The target, an inorganic diphosphatase from Deinococci: MKPEVVVEWSKGRRERWEWRDGAFTYRREGVAAPVNYGFLPDVLNPADGEEVDAVVLGPPLPPKSRTRAPLVGLLWLADGDHKLVLAPGGGPYLEDEAALLAWFEPERRARLECESAAREWLEKLGYQS

The starting binder, an antibody Fv: VH: QVQLQESGPGLVKPSETLSLTCTVSGFQLLYPVVHWVRQAPGKGLEWLGVIFVDDETHYNTPFTSRLTISVDTSKNQFSLKLSSVTAADTAVYYCARKKKGALAHWGQGTLVTVSS VL: EIVLTQSPDFQSVTPKEKVTITCRASQSVSYRLHWYQQKPDQSPKLLIKHADILMSGIPSRFSGSGSGTDFTLTINSLEAEDAATYYCQQMSWSSNTFGQGTKLEIK

Predicted structure:
């Protein structure tokens, strides 16, 4: 499975872009993103119409770009705000994974779950493969 | 569309336990995270607590000895119990869904009156 | 405990005026500050998340700004339907508080 991701925040960059109403808006700067961060444009949460979040491991990608990569896992967070994990070539990107886990507050209890957990979660959101 | 619906007894006697249920519907996520908030008549909003997807709870400090929040995931039902109630616990009780760090969806609320 | 103090507590305003509501935190909350509107006998409605992100479907006359301890909600051309009580909220993993509220009435 190779979902398409729209990149909002590029690995190593501090700029925080937001996609809203068909356009990117610059919001602020943050800490340098440890991985590429964005969303799946083709998967909307039916409850609120918001896009599903995703991260893309590996080399930095341009902000506002679109990419496809293998789905390799799920970043599980205790508050239910999970992120899909994609990796060019299927991984592994062990340094990126460690940096990703360290990016979240300890209280969120971040962990990486396998591809099958990610697929199961997407199916419950109504994603059709 | 996400819908949250609070339900409860309406009237509770002092010193007894207030029990509320929040049912979440129209939601395809496995287990939504729901917060409880209350509002005494004519007063502001007061956060009560939350239960997370791994069943860990966090309560607002004044309520830690009296408040229990739980979930029945098979029914998408969240429960709140507040023990040893007084007139000060009279309020509209809301459940609200957290999304991306903010409380994006709210139920319509249910009034609970504590009176003899 | 983080205390949020709103100003003013109450304001009577004329349509089309610019309205500014402030929220001051007792310690830094970074950008984790949200604004809600509550009309009489209704549930709160999220207007702005993370200080300055306007929620979908909220009129563009609403805007938010600030970071750290000082935050502002602005209504640039007040409409009669904006008569409500407005709350700021800080929410992190371990901390969650609301401001005391600001009531706006239309003259």
């Amino acid at each position: 499975m190779k979902p398409e991701v729209v990149v909002e925040w590029s690995k190593g960059r501090r700029e925080r872009w937001e996609w809203r109403d068909g356009a990117f808006t610059y919001r602020r700067e943050g800490v340098a993103a440890p991985v590429n961060y964005g969303f799946l444009p083709d998967v909307l949460n039916p409850a609120d119409g918001e896009e599903v979040d995703a991260v893309v491991l590996g080399p930095p990608l341009p902000p506002k770009s679109r990419t496809r990569a293998p789905l390799v896992g799920l970043l599980w967070l205790a508050d239910g705000d999970h992120k899909l994990v994609l990796a060019p070539g299927g991984g592994p990107y062990l340094e990126d994974e460690a940096a990703l886990l360290a990016w979240f507050e300890p209280e969120r209890r971040a962990r990486l779950e396998c591809e099958s957990a990610a697929r199961e979660w997407l199916e419950k959101l109504g994603y059709q493969s | 569309q996400v819908q949250l619906q609070e339900s409860g007894p309406g009237l509770v006697k002092p010193s007894e336990t207030l029990s509320l249920t929040c049912t979440v519907s129209g939601f395809q996520l496995l287990y939504p995270v729901v917060h409880w908030v209350r509002q005494a008549p004519g007063k502001g909003l007061e956060w009560l607590g939350v239960i997370f997807v791994d069943d860990e709870t966090h309560y607002n400090t004044p309520f830690t000895s009296r408040l229990t929040i739980s979930v029945d995931t098979s029914k998408n039902q969240f429960s709140l119990k507040l023990s040893s109630v007084t007139a000060a616990d009279t309020a509209v009780y809301y459940c609200a869904r957290k999304k991306k760090g903010a409380l994006a969806h709210w139920g319509q609320g249910t009034l609970v009156t504590v009176s003899s | 405990e983080i205390v949020l103090t709103q100003s003013p507590d109450f304001q009577s305003v004329t349509p089309k005026e610019k309205v500014t509501i402030t929220c001051r935190a007792s310690q830094s909350v970074s950008y984790r500050l949200h604004w809600y509107q509550q009309k009489p006998d209704q549930s709160p409605k999220l207007l702005i998340k993370h200080a300055d992100i306007l929620m979908s479907g909220i009129p563009s006359r609403f805007s938010g700004s600030g970071s750290g301890t000082d935050f502002t909600l602005t209504i640039n051309s007040l409409e009669a339907e904006d008569a409500a009580t407005y709350y700021c909220q800080q929410m992190s993993w371990s901390s969650n508080t609301f401001g005391q509220g600001t009531k706006l009435e239309i003259k």

The site is largely loops. The heavy chain meets acidic target residues, including D48, D53 and D79, along with W76, A78 and R109. The light chain lies against target R27, R28, E107 and R108. Numbering is sequential along each chain and follows no antibody scheme. All structures and outcomes here are computed predictions, not measurements.

## Trial 1: light 93

The edit is light W93V, in CDR-L3, where tryptophan rests on target A78, D79, E107 and R108. The variant is predicted to bind more tightly than the start and becomes the working design. Valine gives up target A78 and D79, keeps E107 and R108, and adds E105. The smaller side chain may fit this polar edge more easily.

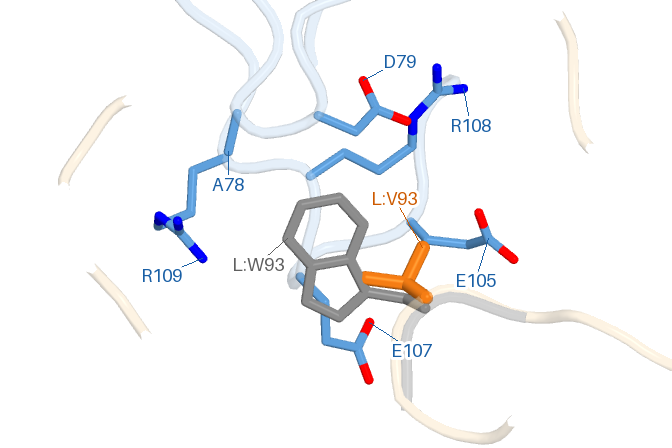
Light W93V near target E105, E107 and R108, with the old side chain gray, the new one orange and target residues blue. Dashes in these pictures mark polar contacts in a single prediction; the description keeps to bonds found in a majority of the models.

## Trial 2: heavy 53 and 100

Heavy V53Y comes with heavy K100R. The valine touches target W76 and A78 and shares a backbone hydrogen bond with A78; the lysine pairs with target D53. Under these edits, predicted affinity falls steeply, and neither is kept. Arginine adds a salt bridge to target E8, but tyrosine shifts toward target G80 and H82 and loses the backbone bond. That loss may outweigh the new pairing, though the edits are not separated.

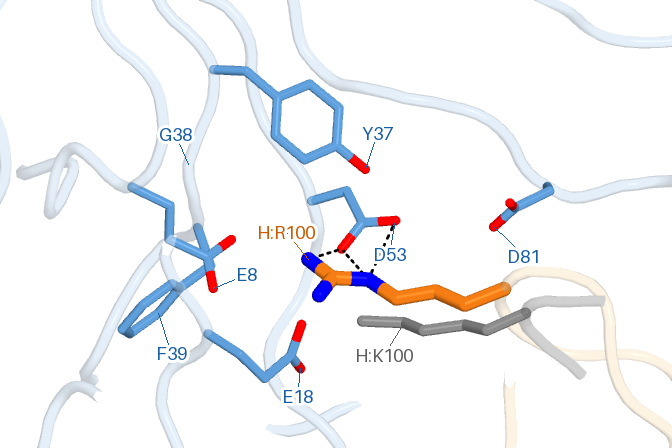
Heavy K100R near target E8, D53 and D81.

## Trial 3: across the heavy loops

The edits are heavy L30N, Y31D, F52N and K99I. Leucine lies on target W121, K124 and L125, tyrosine on H82 and W121, and phenylalanine on A78 and D79, while lysine pairs with D48. The variant is modelled as binding much like the working design, which stays. Heavy N30 and D31 form hydrogen bonds to the target's W121 backbone and H82, respectively, while heavy N52 makes little contact and I99 cannot form a salt bridge. Gains and losses may cancel.

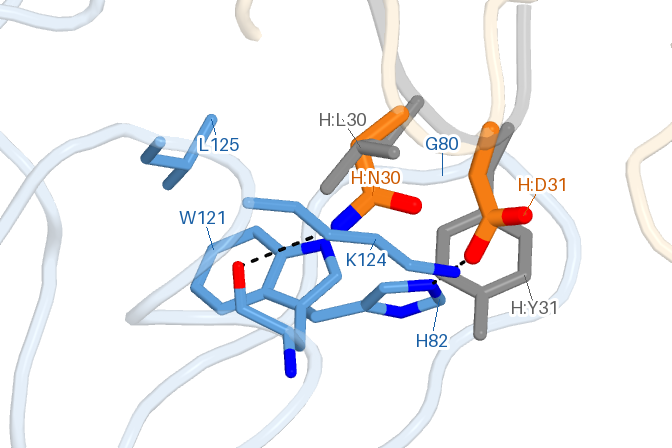
Heavy L30N and Y31D near target H82, W121 and K124.

## Trial 4: edits in both chains

Heavy F27R and D54L join light Y31F and L54T. The heavy residues graze target P46 and pair with R109, respectively; the light ones lean on target R28 and graze R20. For this variant, predicted binding deteriorates greatly, and it is set aside. Contacts with target P46 and R20 grow, but heavy L54 has no salt bridge to R109. Removing that charge is a plausible cause, although any of the edits could contribute.

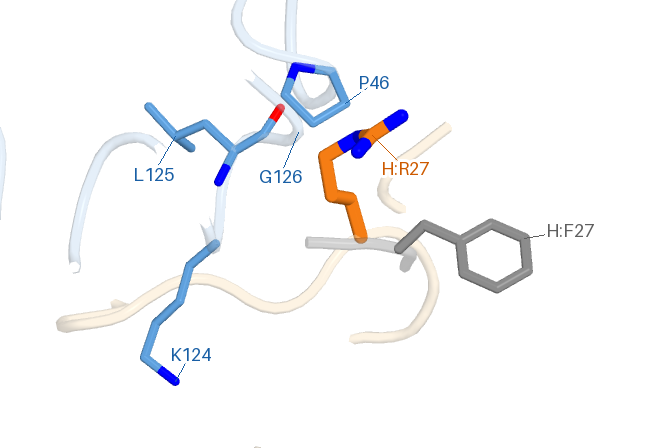
Heavy F27R near target P46, K124 and L125.

## Trial 5: heavy 52 and 104

Heavy F52L replaces a ring lying on target A78 and D79, and heavy A104L enlarges a residue with no lasting target contact. The pair is predicted to be about level with the working design and is not adopted. Heavy L52 retains only target A78, and heavy L104 merely brushes target D48 and G49. The added bulk seems to find little to hold.

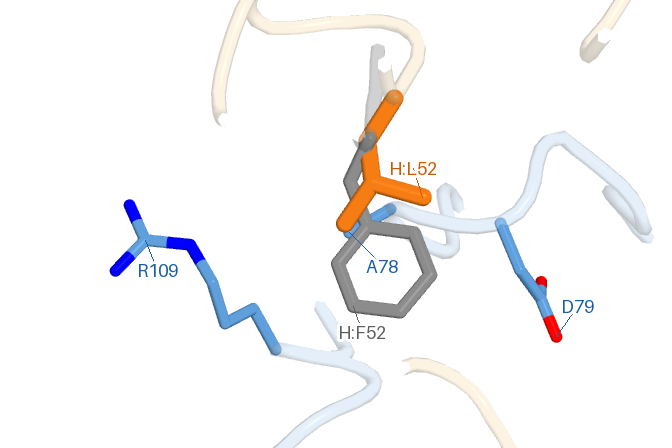
Heavy F52L near target A78, D79 and R109.

## Trial 6: heavy 98

Heavy K98S changes a CDR-H3 lysine that forms a salt bridge with target D79. Under this edit, computed affinity moves downward, so lysine stays. Serine makes no lasting contact with the target, probably because it is too short to reach the carboxylate.

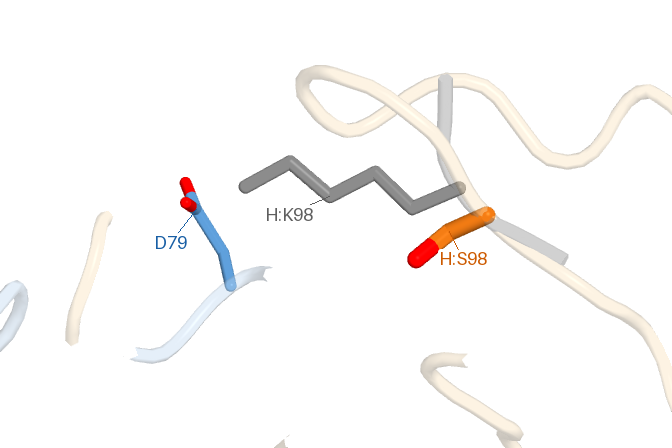
Heavy K98S near target D79.

## Trial 7: heavy 52

Heavy F52L now comes alone, again replacing the ring on target A78 and D79. The variant is expected to bind about as well as the working design, which is retained. Leucine keeps target A78 and releases D79, suggesting that the ring's wider reach adds little.

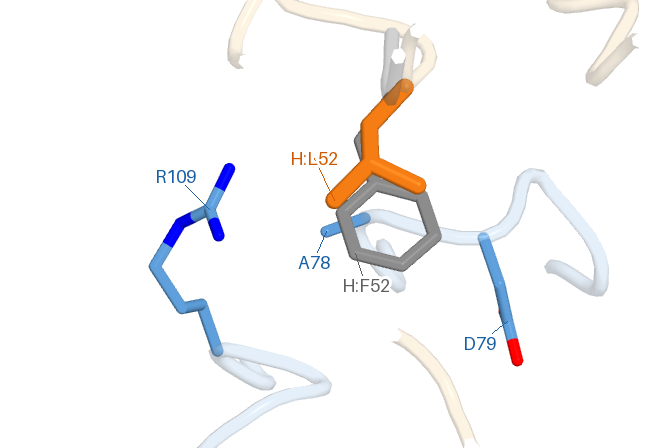
Heavy F52L beside target A78 and D79.

## Trial 8: heavy loops and light 53

Heavy Y31D, F52L and V53L come with light I53R. Tyrosine touches target H82 and W121, phenylalanine A78 and D79, valine W76 and A78, and isoleucine E18 and R27. For this variant, predicted binding improves, and all four edits enter the working design.

Heavy D31 hydrogen-bonds to target H82. Heavy L53 reaches target G80 while preserving the backbone bond with A78. Light R53 gains a salt bridge to target E18, despite the like charges of target R20 and R27 nearby. Since heavy F52L alone is neutral, the gain probably lies among the other edits, but none is isolated.

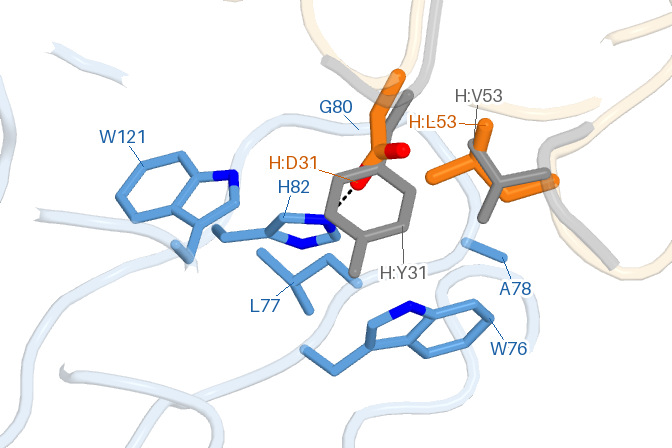
Heavy V53L and Y31D near target W76, A78, G80 and H82.

## Trial 9: heavy 52 and 98

The edits are heavy L52Y and K98Y. Leucine touches target A78, and lysine both lies against target D79 and pairs with its charge. The prediction is tighter binding than the working design, and both edits are carried forward. Heavy Y52 covers target A78 and D79, while heavy Y98 rests on D79 and hydrogen-bonds to it. A salt bridge here thus appears dispensable if the replacement is long enough to engage the carboxylate another way.

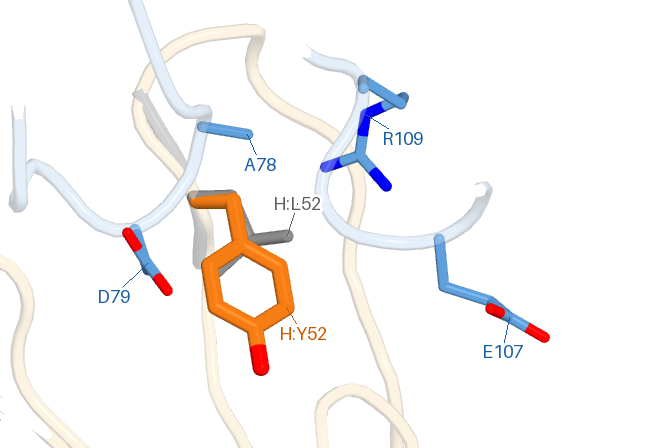
Heavy L52Y near target A78 and D79.

## Trial 10: light 32

Light R32N replaces an arginine that only skims target E105. Under this edit, predicted affinity hardly moves, and arginine stays. Asparagine has no persistent target contact, so the original touch seems to be worth little.

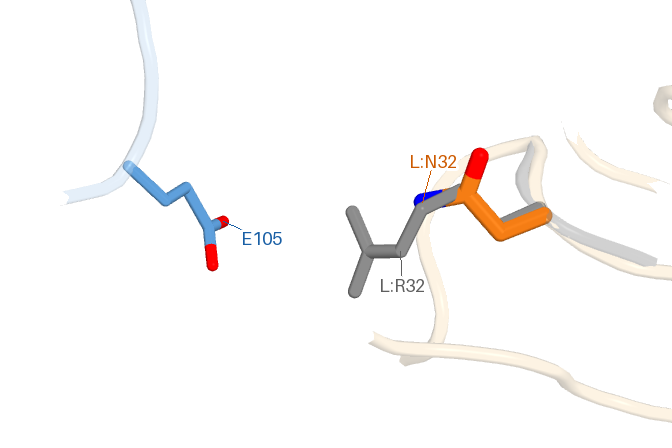
Light R32N near target E105.

## Trial 11: heavy 52 revisited

Heavy Y52L removes the tyrosine lying on target A78 and D79. The variant is computed to bind much like the working design, which keeps tyrosine. Leucine again holds only target A78. Because this reversal costs so little, heavy K98Y is the likely source of the gain in trial 9.

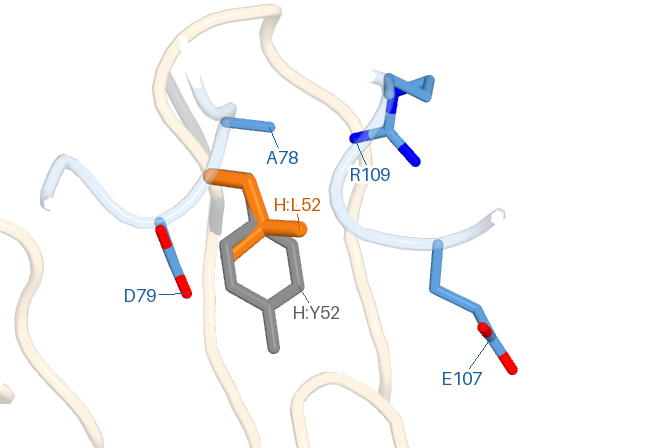
Heavy Y52L near target A78 and D79.

## Trial 12: polar side chains

Heavy D54N, R97K and Y98I accompany light Y31F. The heavy residues make salt bridges to target R109 and D48 and a hydrogen bond to D79, respectively; the light tyrosine lies on target R28. For this variant, modelled binding deteriorates sharply, and the edits are dropped. Phenylalanine keeps target R28, but those polar bonds all disappear. Their combined loss probably explains the fall, with no single edit shown to be responsible.

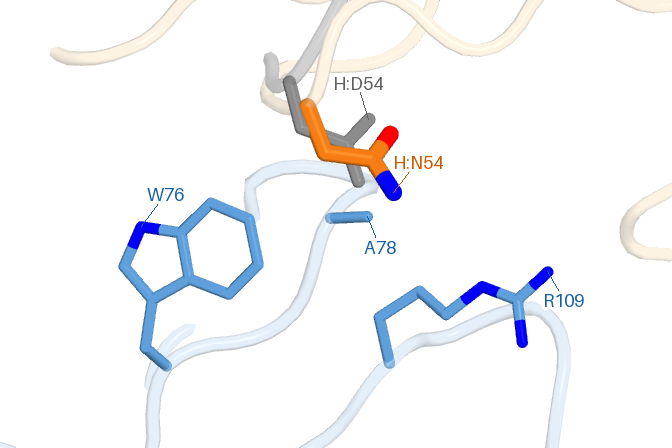
Heavy D54N near target W76, A78 and R109.

## Trial 13: heavy 33 and 99

Heavy V33M comes with heavy K99H. Valine touches target D79; lysine pairs with target D48 and lies along E50. The prediction is far looser binding, so the working design stands. Methionine still meets target D79 and histidine E50, but the salt bridge is gone, as are the backbone bonds from heavy V2 and F27 to target A47. Lost charge, crowding by methionine, or both may be responsible.

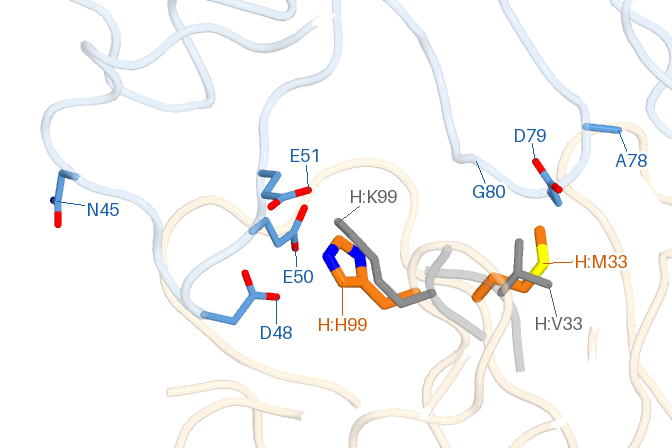
Heavy K99H and V33M near target D48, E50 and D79.

## Trial 14: heavy 53

Heavy L53H replaces the leucine that sits on target W76 and A78 and bonds to the A78 backbone. Under this edit, predicted affinity drops steeply, and leucine stays. Histidine makes only glancing contacts and loses the backbone bond, as tyrosine does in trial 2. An aliphatic side chain seems to seat the main chain in a way these rings cannot.

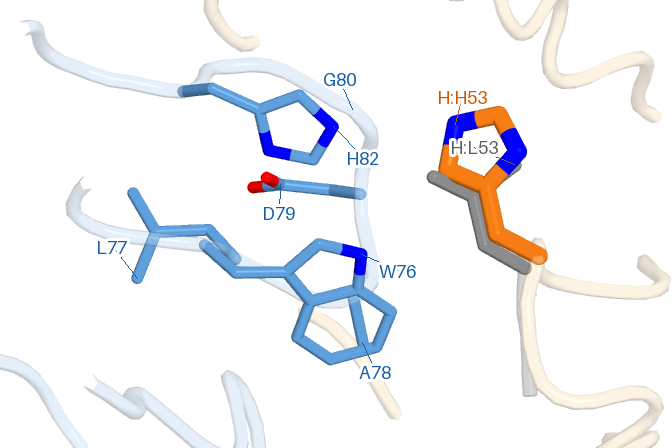
Heavy L53H near target W76, A78 and G80.

## Trial 15: light 52

Light D52N neutralizes an aspartate with salt bridges to target R27 and R28 and a hydrogen bond to R27. The variant is predicted to be about as strong a binder as the working design and is not adopted. Asparagine loses the bridges but hydrogen-bonds to the backbone of target R27. These ion pairs may barely repay the cost of shedding water.

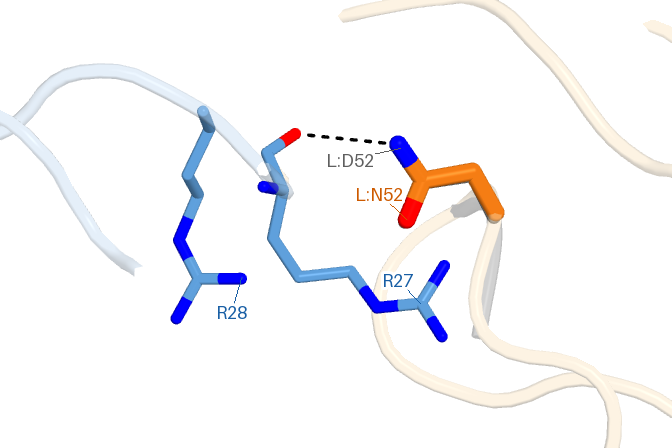
Light D52N near target R27 and R28.

## Trial 16: light 55

Light M55D changes a methionine in marginal contact with target R20. For this variant, binding is expected to weaken, and methionine is retained. Aspartate also just grazes target R20, forming no salt bridge. Elsewhere, heavy F27 and L29 lose contacts with target A47. The local contacts do not explain the decline.

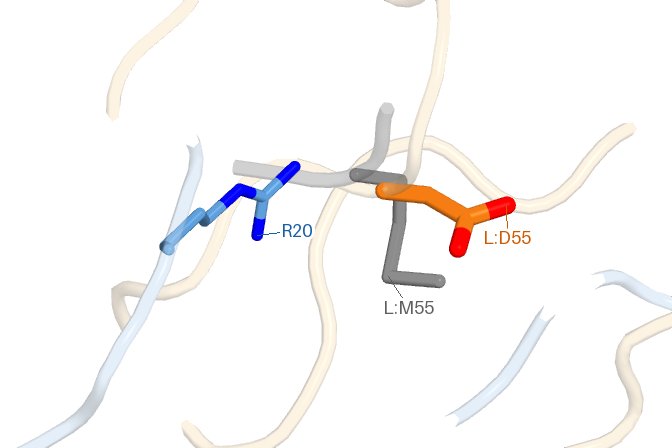
Light M55D near target R20.

## Trial 17: heavy 100

Heavy K100G removes a lysine that pairs with target D53 and hydrogen-bonds to the backbone of target E51. The prediction is looser binding than the working design, so lysine stays. Glycine loses both interactions, and its new backbone hydrogen bond to target D81 apparently does not compensate.

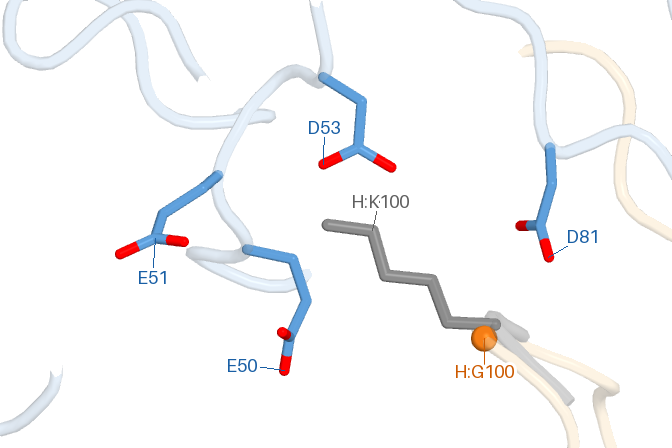
Heavy K100G near target E51, D53 and D81.

## The resulting design

The best design is the one formed in trial 9: VH: QVQLQESGPGLVKPSETLSLTCTVSGFQLLDPVVHWVRQAPGKGLEWLGVIYLDDETHYNTPFTSRLTISVDTSKNQFSLKLSSVTAADTAVYYCARYKKGALAHWGQGTLVTVSS VL: EIVLTQSPDFQSVTPKEKVTITCRASQSVSYRLHWYQQKPDQSPKLLIKHADRLMSGIPSRFSGSGSGTDFTLTINSLEAEDAATYYCQQMSVSSNTFGQGTKLEIK

It carries heavy Y31D, F52Y, V53L and K98Y with light I53R and W93V. Its interface is modelled with confidence, and its predicted binding is far better than that of the start.

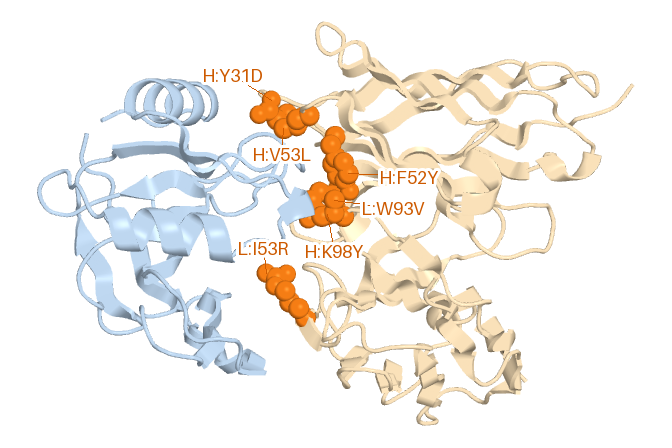
The whole final complex, with the target pale blue, the binder pale orange and side chains that differ from the start as orange spheres.

## What the target wants

The predictions favor a heavy chain fitted closely to the target stretch from W76 to D79. Heavy 53 does best with an aliphatic residue that preserves the backbone bond to target A78, and heavy 98 with a long hydrogen-bond donor for target D79, preferably tyrosine. Lysine is favored at heavy 100, facing target D53. Grouped edits suggest, less firmly, keeping heavy R97 and K99 against target D48, and heavy D54 against target R109.

At light 93, valine is preferred to tryptophan. Heavy D31 and light R53 belong to a favorable combination, though their separate worth is unknown. Heavy 52 accepts leucine, phenylalanine or tyrosine, and light 32 and 52 each tolerate asparagine. The predictions argue against rings at heavy 53, very short side chains at heavy 98 or 100, and aspartate at light 55.